# Mutating a minibinder against a PIN family toxin

The surface covered by the binder was mostly helical, combining small alanine and glycine residues with arginines and a few aromatic side chains. It belonged to a putative toxin-antitoxin system toxin component of the PIN family, from Actinomycetota. All structures and binding effects described here were predicted by computer, and none was measured in a laboratory.

Target sequence: MTRAVLDPNVLISAFISQRGSSPDRIVRAWREGAFELVVSPKLLAELTEVLDRPKFRRQSADGRASAYVRTLAAGASRHGDPPDPPPVSPDADDDYLFALARAAGADAVVSGDQHLTGLAAPSPPVLTPRQFLERLQRARP

Starting binder, 70 residues: YKERVEAIFAKGEAIENPRQAAELKAELNRLAEDIRRNLGEEAYERFLGLHDELAAFIDVVAGRKLREQQ

Co-folded model of the target and the binder:
């Protein structure tokens, strides 16, 4: 089964977007058991912090954001955050995603961020949400 | 209604079979109906987002439990 780390921005986009976007379809596929989603305390904390911002107040209201994060924590494969992630990205705040992915044996990091998709030889490889969704579709009978 | 939401999370973590998942989804739907009846249509519409997330939670924890048993 495919294992992947999703950039927090992909998870945020799935939460706030209209039905049918690539991020939305990826999270729905995860809920259906199509792949193993890898998360960590740092990843979940970043997601929680961002969804708590005023710009997302309407989408996050009435406990909706809390329920989303709790669903991820309950259903995803939880792994600890490796200490001192090696520098691999122009943005050091993203380095932990690759350390997590390697520690968890993930096949990909999924992101639409050009800082990540533009890396020369990331390990594991970076796939855009569309590319990852296409991979999942090819794996289905 | 916060207490009933927390009870749904707690019962979801304790799901061991598909019947319990179905019963918990029925409980969630009754909560939604109670909100509509007691607090009105506007409150019900605001609850629909949370309803969807709770339904997803139930599916996710039930699915994970069944995979662990195989």
């Amino acid at each position: 089964m495919t294992r992947a780390v999703l950039d927090p921005n992909v998870l945020i986009s799935a939460f706030i977007s209209q039905r049918g976007s690539s991020p939305d379809r990826i999270v729905r596929a995860w809920r259906e058991g199509a792949f193993e989603l890898v998360v960590s305390p740092k990843l979940l904390a970043e997601l929680t912090e961002v969804l708590d911002r005023p710009k997302f107040r309407r989408q996050s209201a009435d406990g909706r954001a809390s329920a989303y994060v709790r669903t991820l924590a309950a259903g995803a494969s939880r792994h600890g955050d490796p200490p001192d992630p090696p520098p691999v990205s122009p943005d050091a705040d993203d380095d932990y995603l690759f350390a997590l992915a390697r520690a968890a044996g993930a096949d990909a990091v999924v992101s639409g961020d050009q800082h990540l998709t533009g890396l020369a030889a990331p390990s594991p490889p970076v796939l855009t949400p569309r590319q990852f969704l296409e991979r999942l579709q090819r794996a289905r009978p | 209604y916060k207490e009933r939401v927390e009870a749904i999370f707690a019962k979801g973590e304790a799901i061991e079979n598909p019947r319990q998942a179905a019963e918990l989804k029925a409980e969630l739907n009754r909560l939604a109906e109670d909100i509509r009846r007691n607090l009105g249509e506007e409150a019900y519409e605001r609850f629909l987002g949370l309803h969807d997330e709770l339904a997803a939670f139930i599916d996710v924890v039930a699915g994970r439990k069944l995979r662990e048993q195989q």

The binder's first helix used Glu6 to form a salt bridge with target Arg70, and Phe9 to cover target Ala67 and Arg70. Its third helix laid Glu53, Ala56, Phe57, Val60 and Arg64 across the target's Trp30, Arg31 and the stretch from Arg64 to Gly75. Both chains had an arginine at position 64.

Each design was made from the baseline, the best design up to that point, and compared with it. All mutations were in the binder.

## Val60 to Met

Val60, on the third helix, sat against target Trp30, Arg31, Thr71 and Gly75. With methionine there, the design was a far poorer predicted binder. No reliable pose emerged, perhaps because a long side chain could not fit where compact valine had.

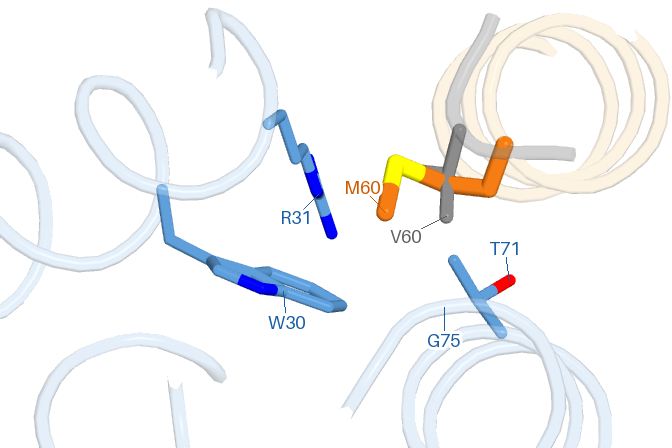
Val60 to Met near target Trp30, Arg31, Thr71 and Gly75, with the old side chain gray, the new one orange and target residues blue. The close-ups each come from a single predicted structure, whose polar contacts are dashed; a bond that most other predictions lack is treated as absent in the text.

## Glu53 to Phe and Arg64 to His

Glu53 formed a salt bridge with target Arg64 and touched Tyr68, while binder Arg64 hydrogen-bonded to the backbone of target Gly75. The modelled interaction got weaker. Phe53 reached target Phe15, Arg64 and Tyr68, but His64 only grazed Gly75. Losing the salt bridge, the hydrogen bond or both may have outweighed the added aromatic contact.

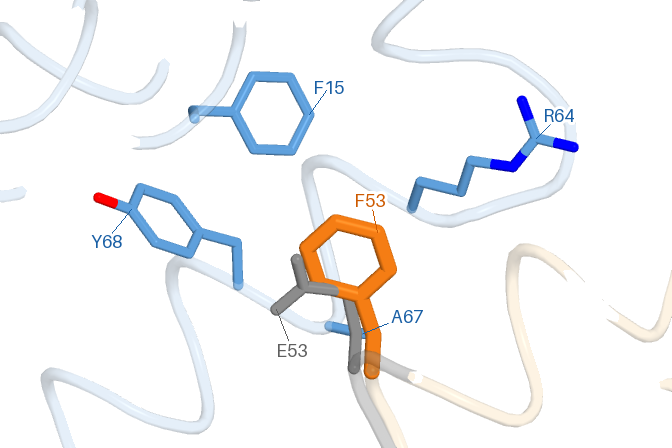
Glu53 to Phe beside target Phe15, Arg64, Ala67 and Tyr68.

## Ala56 to Ile

Ala56, on the third helix, rested against target Arg31. Isoleucine was predicted to boost binding, and this design became the baseline. Ile56 kept the same partner and probably covered more of the arginine's nonpolar stem. Contacts also shifted elsewhere: binder Leu50 met target Gly63, Phe57 met Arg70, Glu53 traded Tyr68 for Ala67, and Val60 left Gly75.

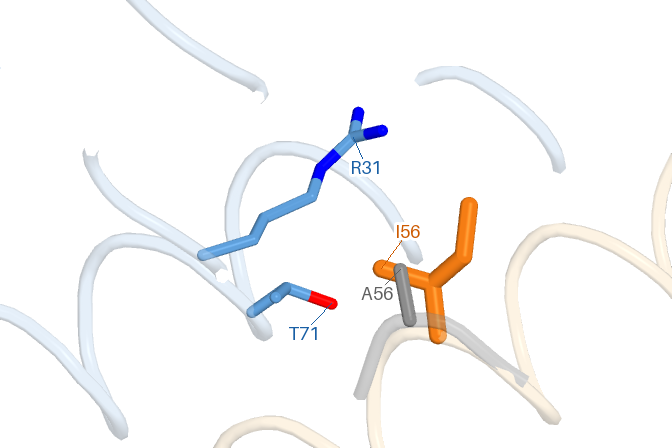
Ala56 to Ile with target Arg31 and Thr71.

## Glu6 to Lys

Glu6 paired its negative charge with target Arg70. Reversing that charge was expected to hurt. Lys6 found no lasting partner, as might be expected of a positive group near arginine. Binder Glu13 took over the salt bridge, apparently without making up the loss.

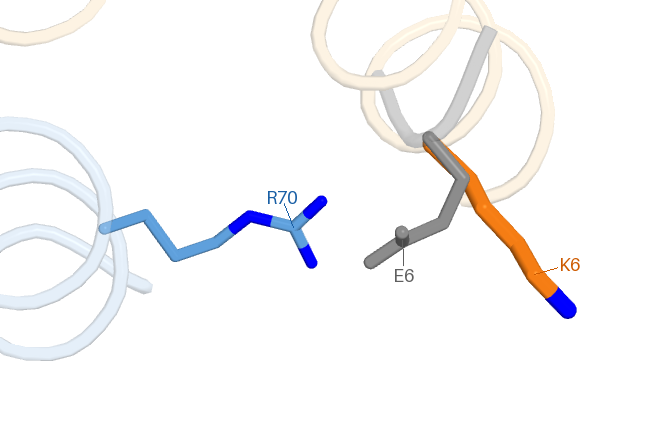
Glu6 to Lys near target Arg70.

## Phe9 to Leu and Glu53 to Met

Phe9 covered target Ala67 and Arg70, and Glu53 lay against target Arg64 and Ala67. The pair proved far inferior by the score. Met53 added a contact with Tyr68, but Leu9 reached only Arg70, and binder Leu50 left target Gly63. This design alone could not show which mutation was responsible.

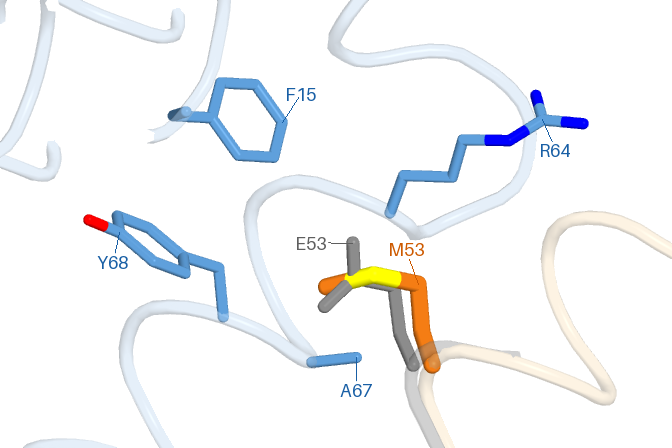
Glu53 to Met among target Phe15, Arg64, Ala67 and Tyr68.

## Arg64 to Lys

Binder Arg64 lay over target Gly75 and hydrogen-bonded to the backbone of Gly75 and Ala76. With lysine, the modelled interaction got stronger, so Lys64 joined Ile56 in the baseline. It still covered Gly75 but bonded to the backbone of Ala74, while binder Phe57 left target Arg70. Lysine's compact charged tip may have suited the exposed carbonyl oxygens at this helix end.

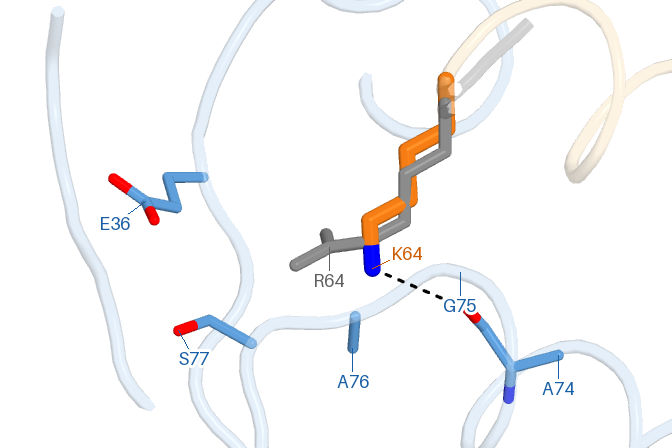
Binder Arg64 to Lys with target Glu36, Ala74, Gly75, Ala76 and Ser77.

## Glu13 to Lys and Phe57 to Ala

Glu13, on the first helix, only brushed target Ala74, whereas Phe57 pressed against Thr71. Together the mutations were predicted to diminish binding sharply. The complex could not be modelled with confidence. Removing a large ring from the interface was the likelier cause, although the two changes were not separated here.

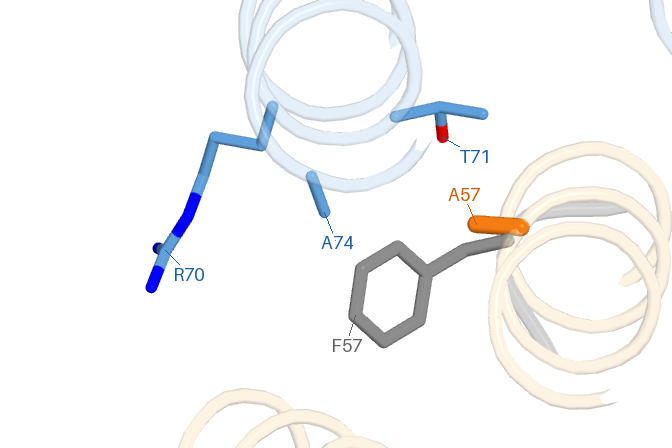
Phe57 to Ala, laid onto the earlier design's pose, with target Arg70, Thr71 and Ala74.

## Phe57 to Asp

Here Phe57, the ring against target Thr71, was changed alone. The result was a much poorer predicted binder. As with alanine, no dependable pose was found, suggesting that the site needed nonpolar bulk. Aspartate would also be costly to shield from water.

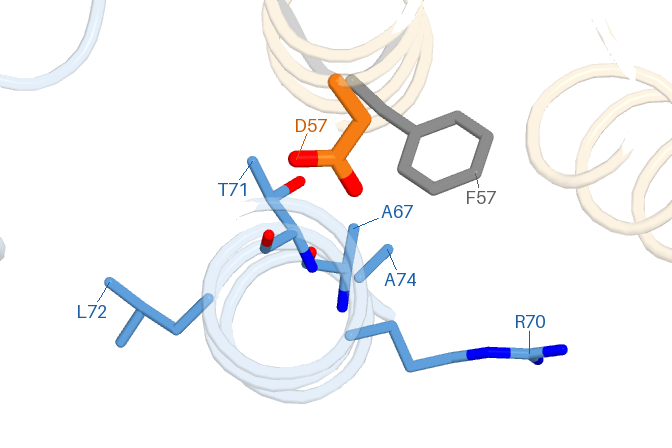
Phe57 to Asp, superimposed on the earlier design's pose, with target Ala67, Arg70, Thr71, Leu72 and Ala74.

## Lys2 to Ser and Glu13 to Lys

Lys2 had no stable contact with the target, and Glu13 just skimmed target Ala74. This design was superior by the score, and both mutations entered the baseline. Neither new residue held a target partner, though binder Phe57 regained target Arg70. The contacts did not clearly explain the gain, and neither mutation could be credited alone. Tolerance of Lys13 here did point to Ala57 as the earlier problem.

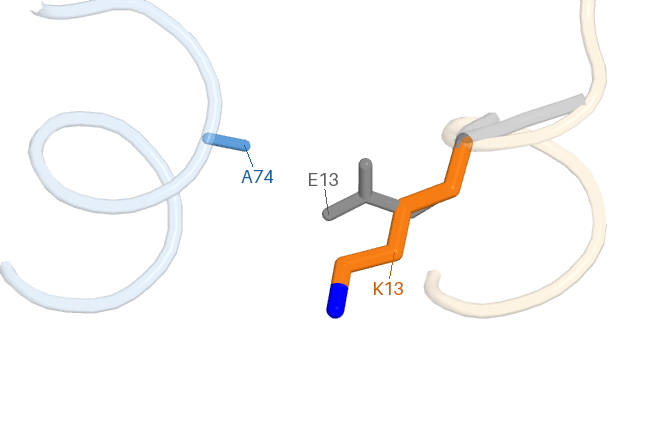
Glu13 to Lys near target Ala74.

## Phe9 to Leu

Phe9, spanning target Ala67 and Arg70, was now replaced on its own. The modelled interaction became much weaker. Leu9 kept Arg70 but missed Ala67, which binder Glu53 also lost. Leucine probably lacked the broad, flat face needed to span this part of the helix, and it could have accounted for the earlier loss alongside Met53.

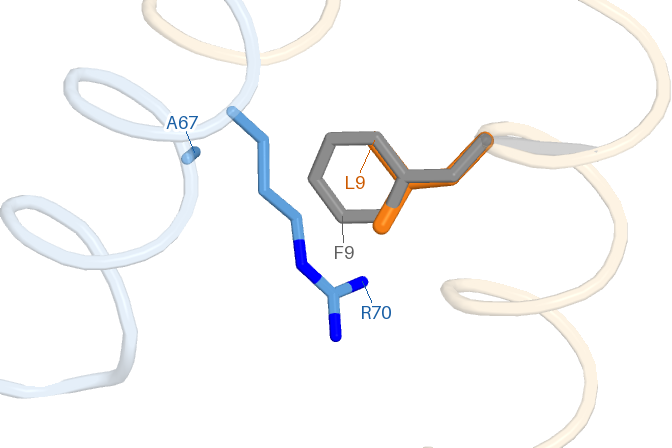
Phe9 to Leu beside target Ala67 and Arg70.

## Leu50 to Gly

Leu50, on the third helix, lay over target Gly63. Removing its side chain was expected to hurt badly. Gly50 made only glancing contact with target Asp62 and Arg64, and binder Arg67 lost its contact with target Gly33. Two facing glycines offered little to bury, and the new one may also have loosened the binder's helix.

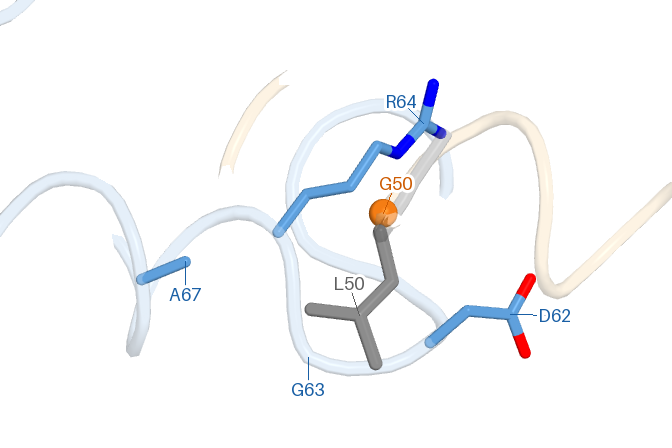
Leu50 to Gly with target Asp62, Gly63, Arg64 and Ala67.

## Arg46 to Leu

Arg46 sat at the edge of the interface, in faint contact with target Asp62. The leucine design was a poorer predicted binder. Leu46 touched Asp62 just as lightly, so the contacts did not explain the result. A longer-range attraction between opposite charges may have been lost.

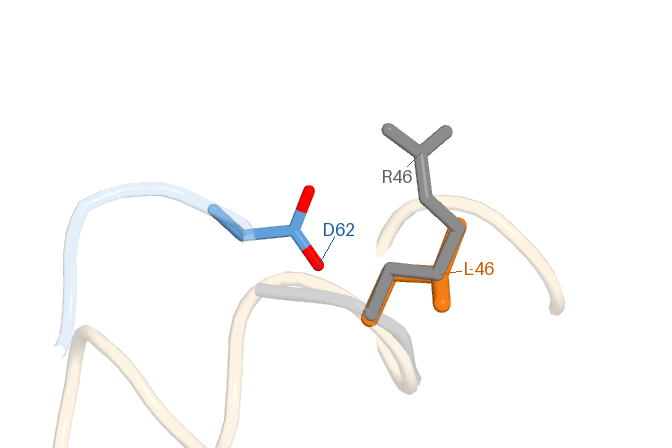
Arg46 to Leu near target Asp62.

## Leu50 to Asn

This design put a polar amide in place of the leucine covering target Gly63. Predicted binding diminished greatly. Asn50 nevertheless touched Asp62 and Gly63 and hydrogen-bonded to the Asp62 backbone. Taken with the glycine result, this suggested that nonpolar coverage was worth more here than a hydrogen bond, for which water also competes.

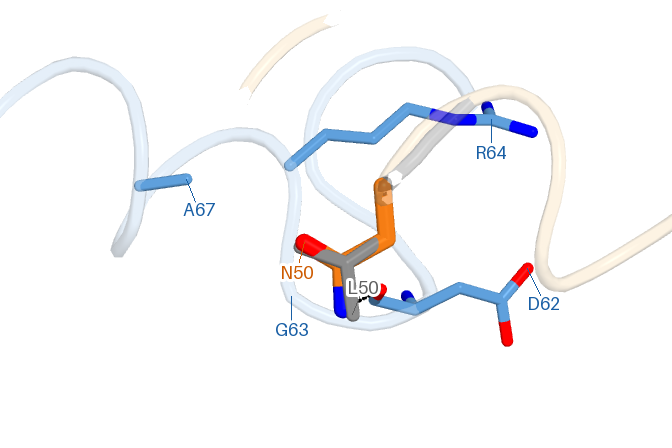
Leu50 to Asn with target Asp62, Gly63, Arg64 and Ala67.

## Arg67 to Leu

Arg67, near the binder's C-terminus, leaned on Gly33 in a target loop. Leucine made the modelled interaction far weaker. Leu67 had no persistent target contact. It probably lacked the reach of arginine, whose charge may also have suited nearby target Glu32.

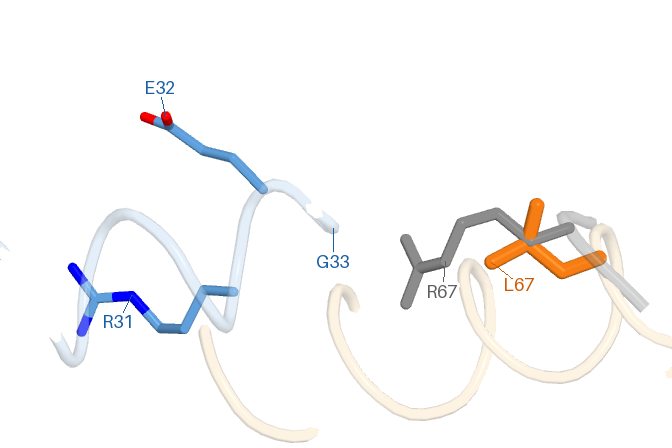
Arg67 to Leu beside target Arg31, Glu32 and Gly33.

## Phe9 to Ile and Lys64 to Ser

Phe9 covered target Ala67 and Arg70, while Lys64 touched target Gly75 and bonded to the Ala74 backbone. By the score, the double mutant was greatly inferior. Its placement on the target was uncertain. Both side chains had shrunk, and either could have been responsible, though the leucine result made loss of the ring a strong suspect.

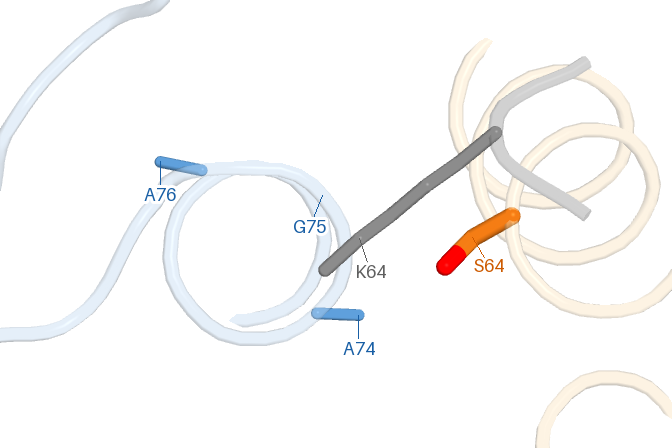
Lys64 to Ser near target Ala74, Gly75 and Ala76.

## Phe9 to Leu and Leu50 to Glu

These mutations replaced the ring over target Ala67 and Arg70 and the leucine over Gly63. The combination was predicted to diminish binding severely. No trustworthy pose remained. Leu9 had already been costly alone, so the share due to Glu50 was unknown, although a negative charge near target Asp62 might have added repulsion.

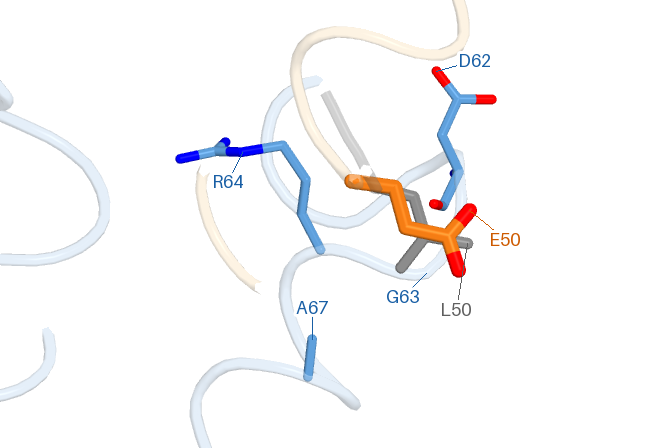
Leu50 to Glu among target Asp62, Gly63, Arg64 and Ala67.

## Arg67 to Gln

Binder Arg67, in contact with target Gly33, was exchanged for a neutral polar residue. The change was expected to hurt, though less than leucine had. Gln67 left Gly33 and only brushed target Met1. Both replacements were shorter and uncharged, so length, charge or both may have mattered.

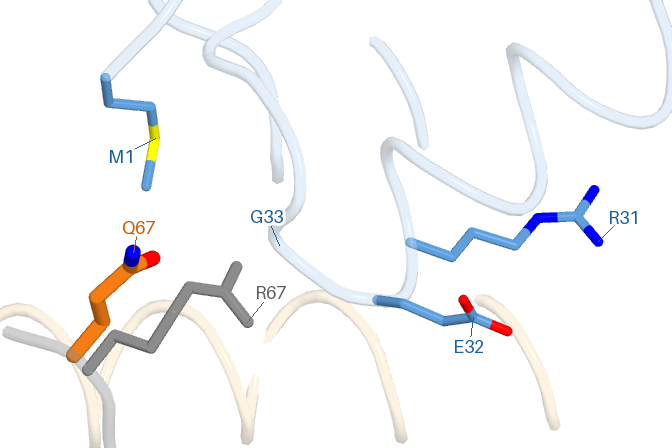
Arg67 to Gln with target Met1, Arg31, Glu32 and Gly33.

## Phe9 to Asp

Phe9, lying across target Ala67 and Arg70, gave way to a small acidic residue. This was a far poorer predicted binder. Asp9 did form a salt bridge with Arg70, but it missed Ala67, and binder Arg67 lost target Gly33. Charge pairing apparently could not replace the ring's coverage.

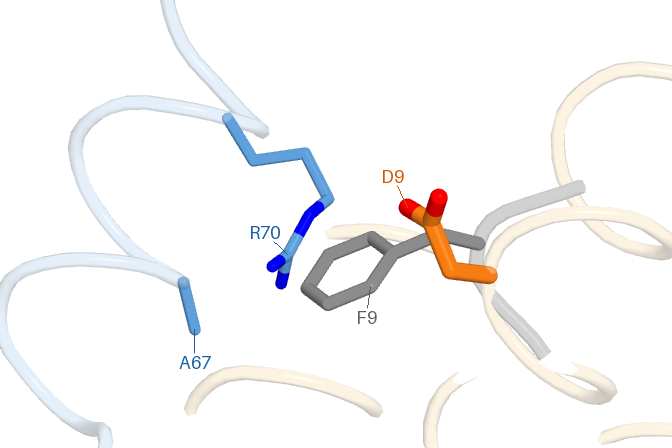
Phe9 to Asp beside target Ala67 and Arg70.

## The final design and what the target favored

The best design carried Lys2 to Ser, Glu13 to Lys, Ala56 to Ile and Arg64 to Lys. It was a far better predicted binder than the start, with a confidently modelled interface.

Final sequence: YSERVEAIFAKGKAIENPRQAAELKAELNRLAEDIRRNLGEEAYERFLGLHDELAIFIDVVAGKKLREQQ

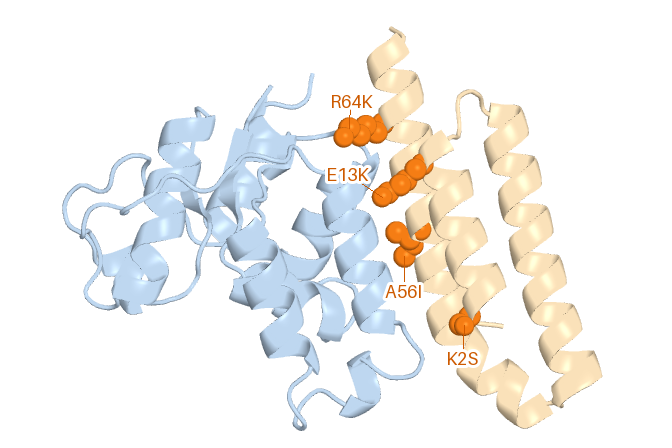
The whole final complex, with the target pale blue, the binder pale orange and side chains that differ from the start shown as orange spheres.

The predictions favored nonpolar side chains at the center of the interface. These were aromatic rings at binder position 9, over target Ala67 and Arg70, and at 57, over Arg70 and Thr71; leucine at 50, over Gly63; isoleucine at 56, against Arg31; and compact valine at 60, against Trp30, Arg31 and Thr71.

Around them, the predictions favored glutamate at binder position 6 for target Arg70, lysine at 64 for the Ala74 backbone, and arginines at 46 and 67, near Asp62 and Gly33 respectively. Glu53 remained against target Arg64 and Ala67, but was never changed alone.

The changes to avoid, by these predictions, were shrinking either ring, lengthening Val60 to methionine, reversing the charge of Glu6, and replacing Arg46 or Arg67 with neutral residues. At positions 9 and 50, even a new salt bridge or hydrogen bond did not compensate for giving up a nonpolar side chain.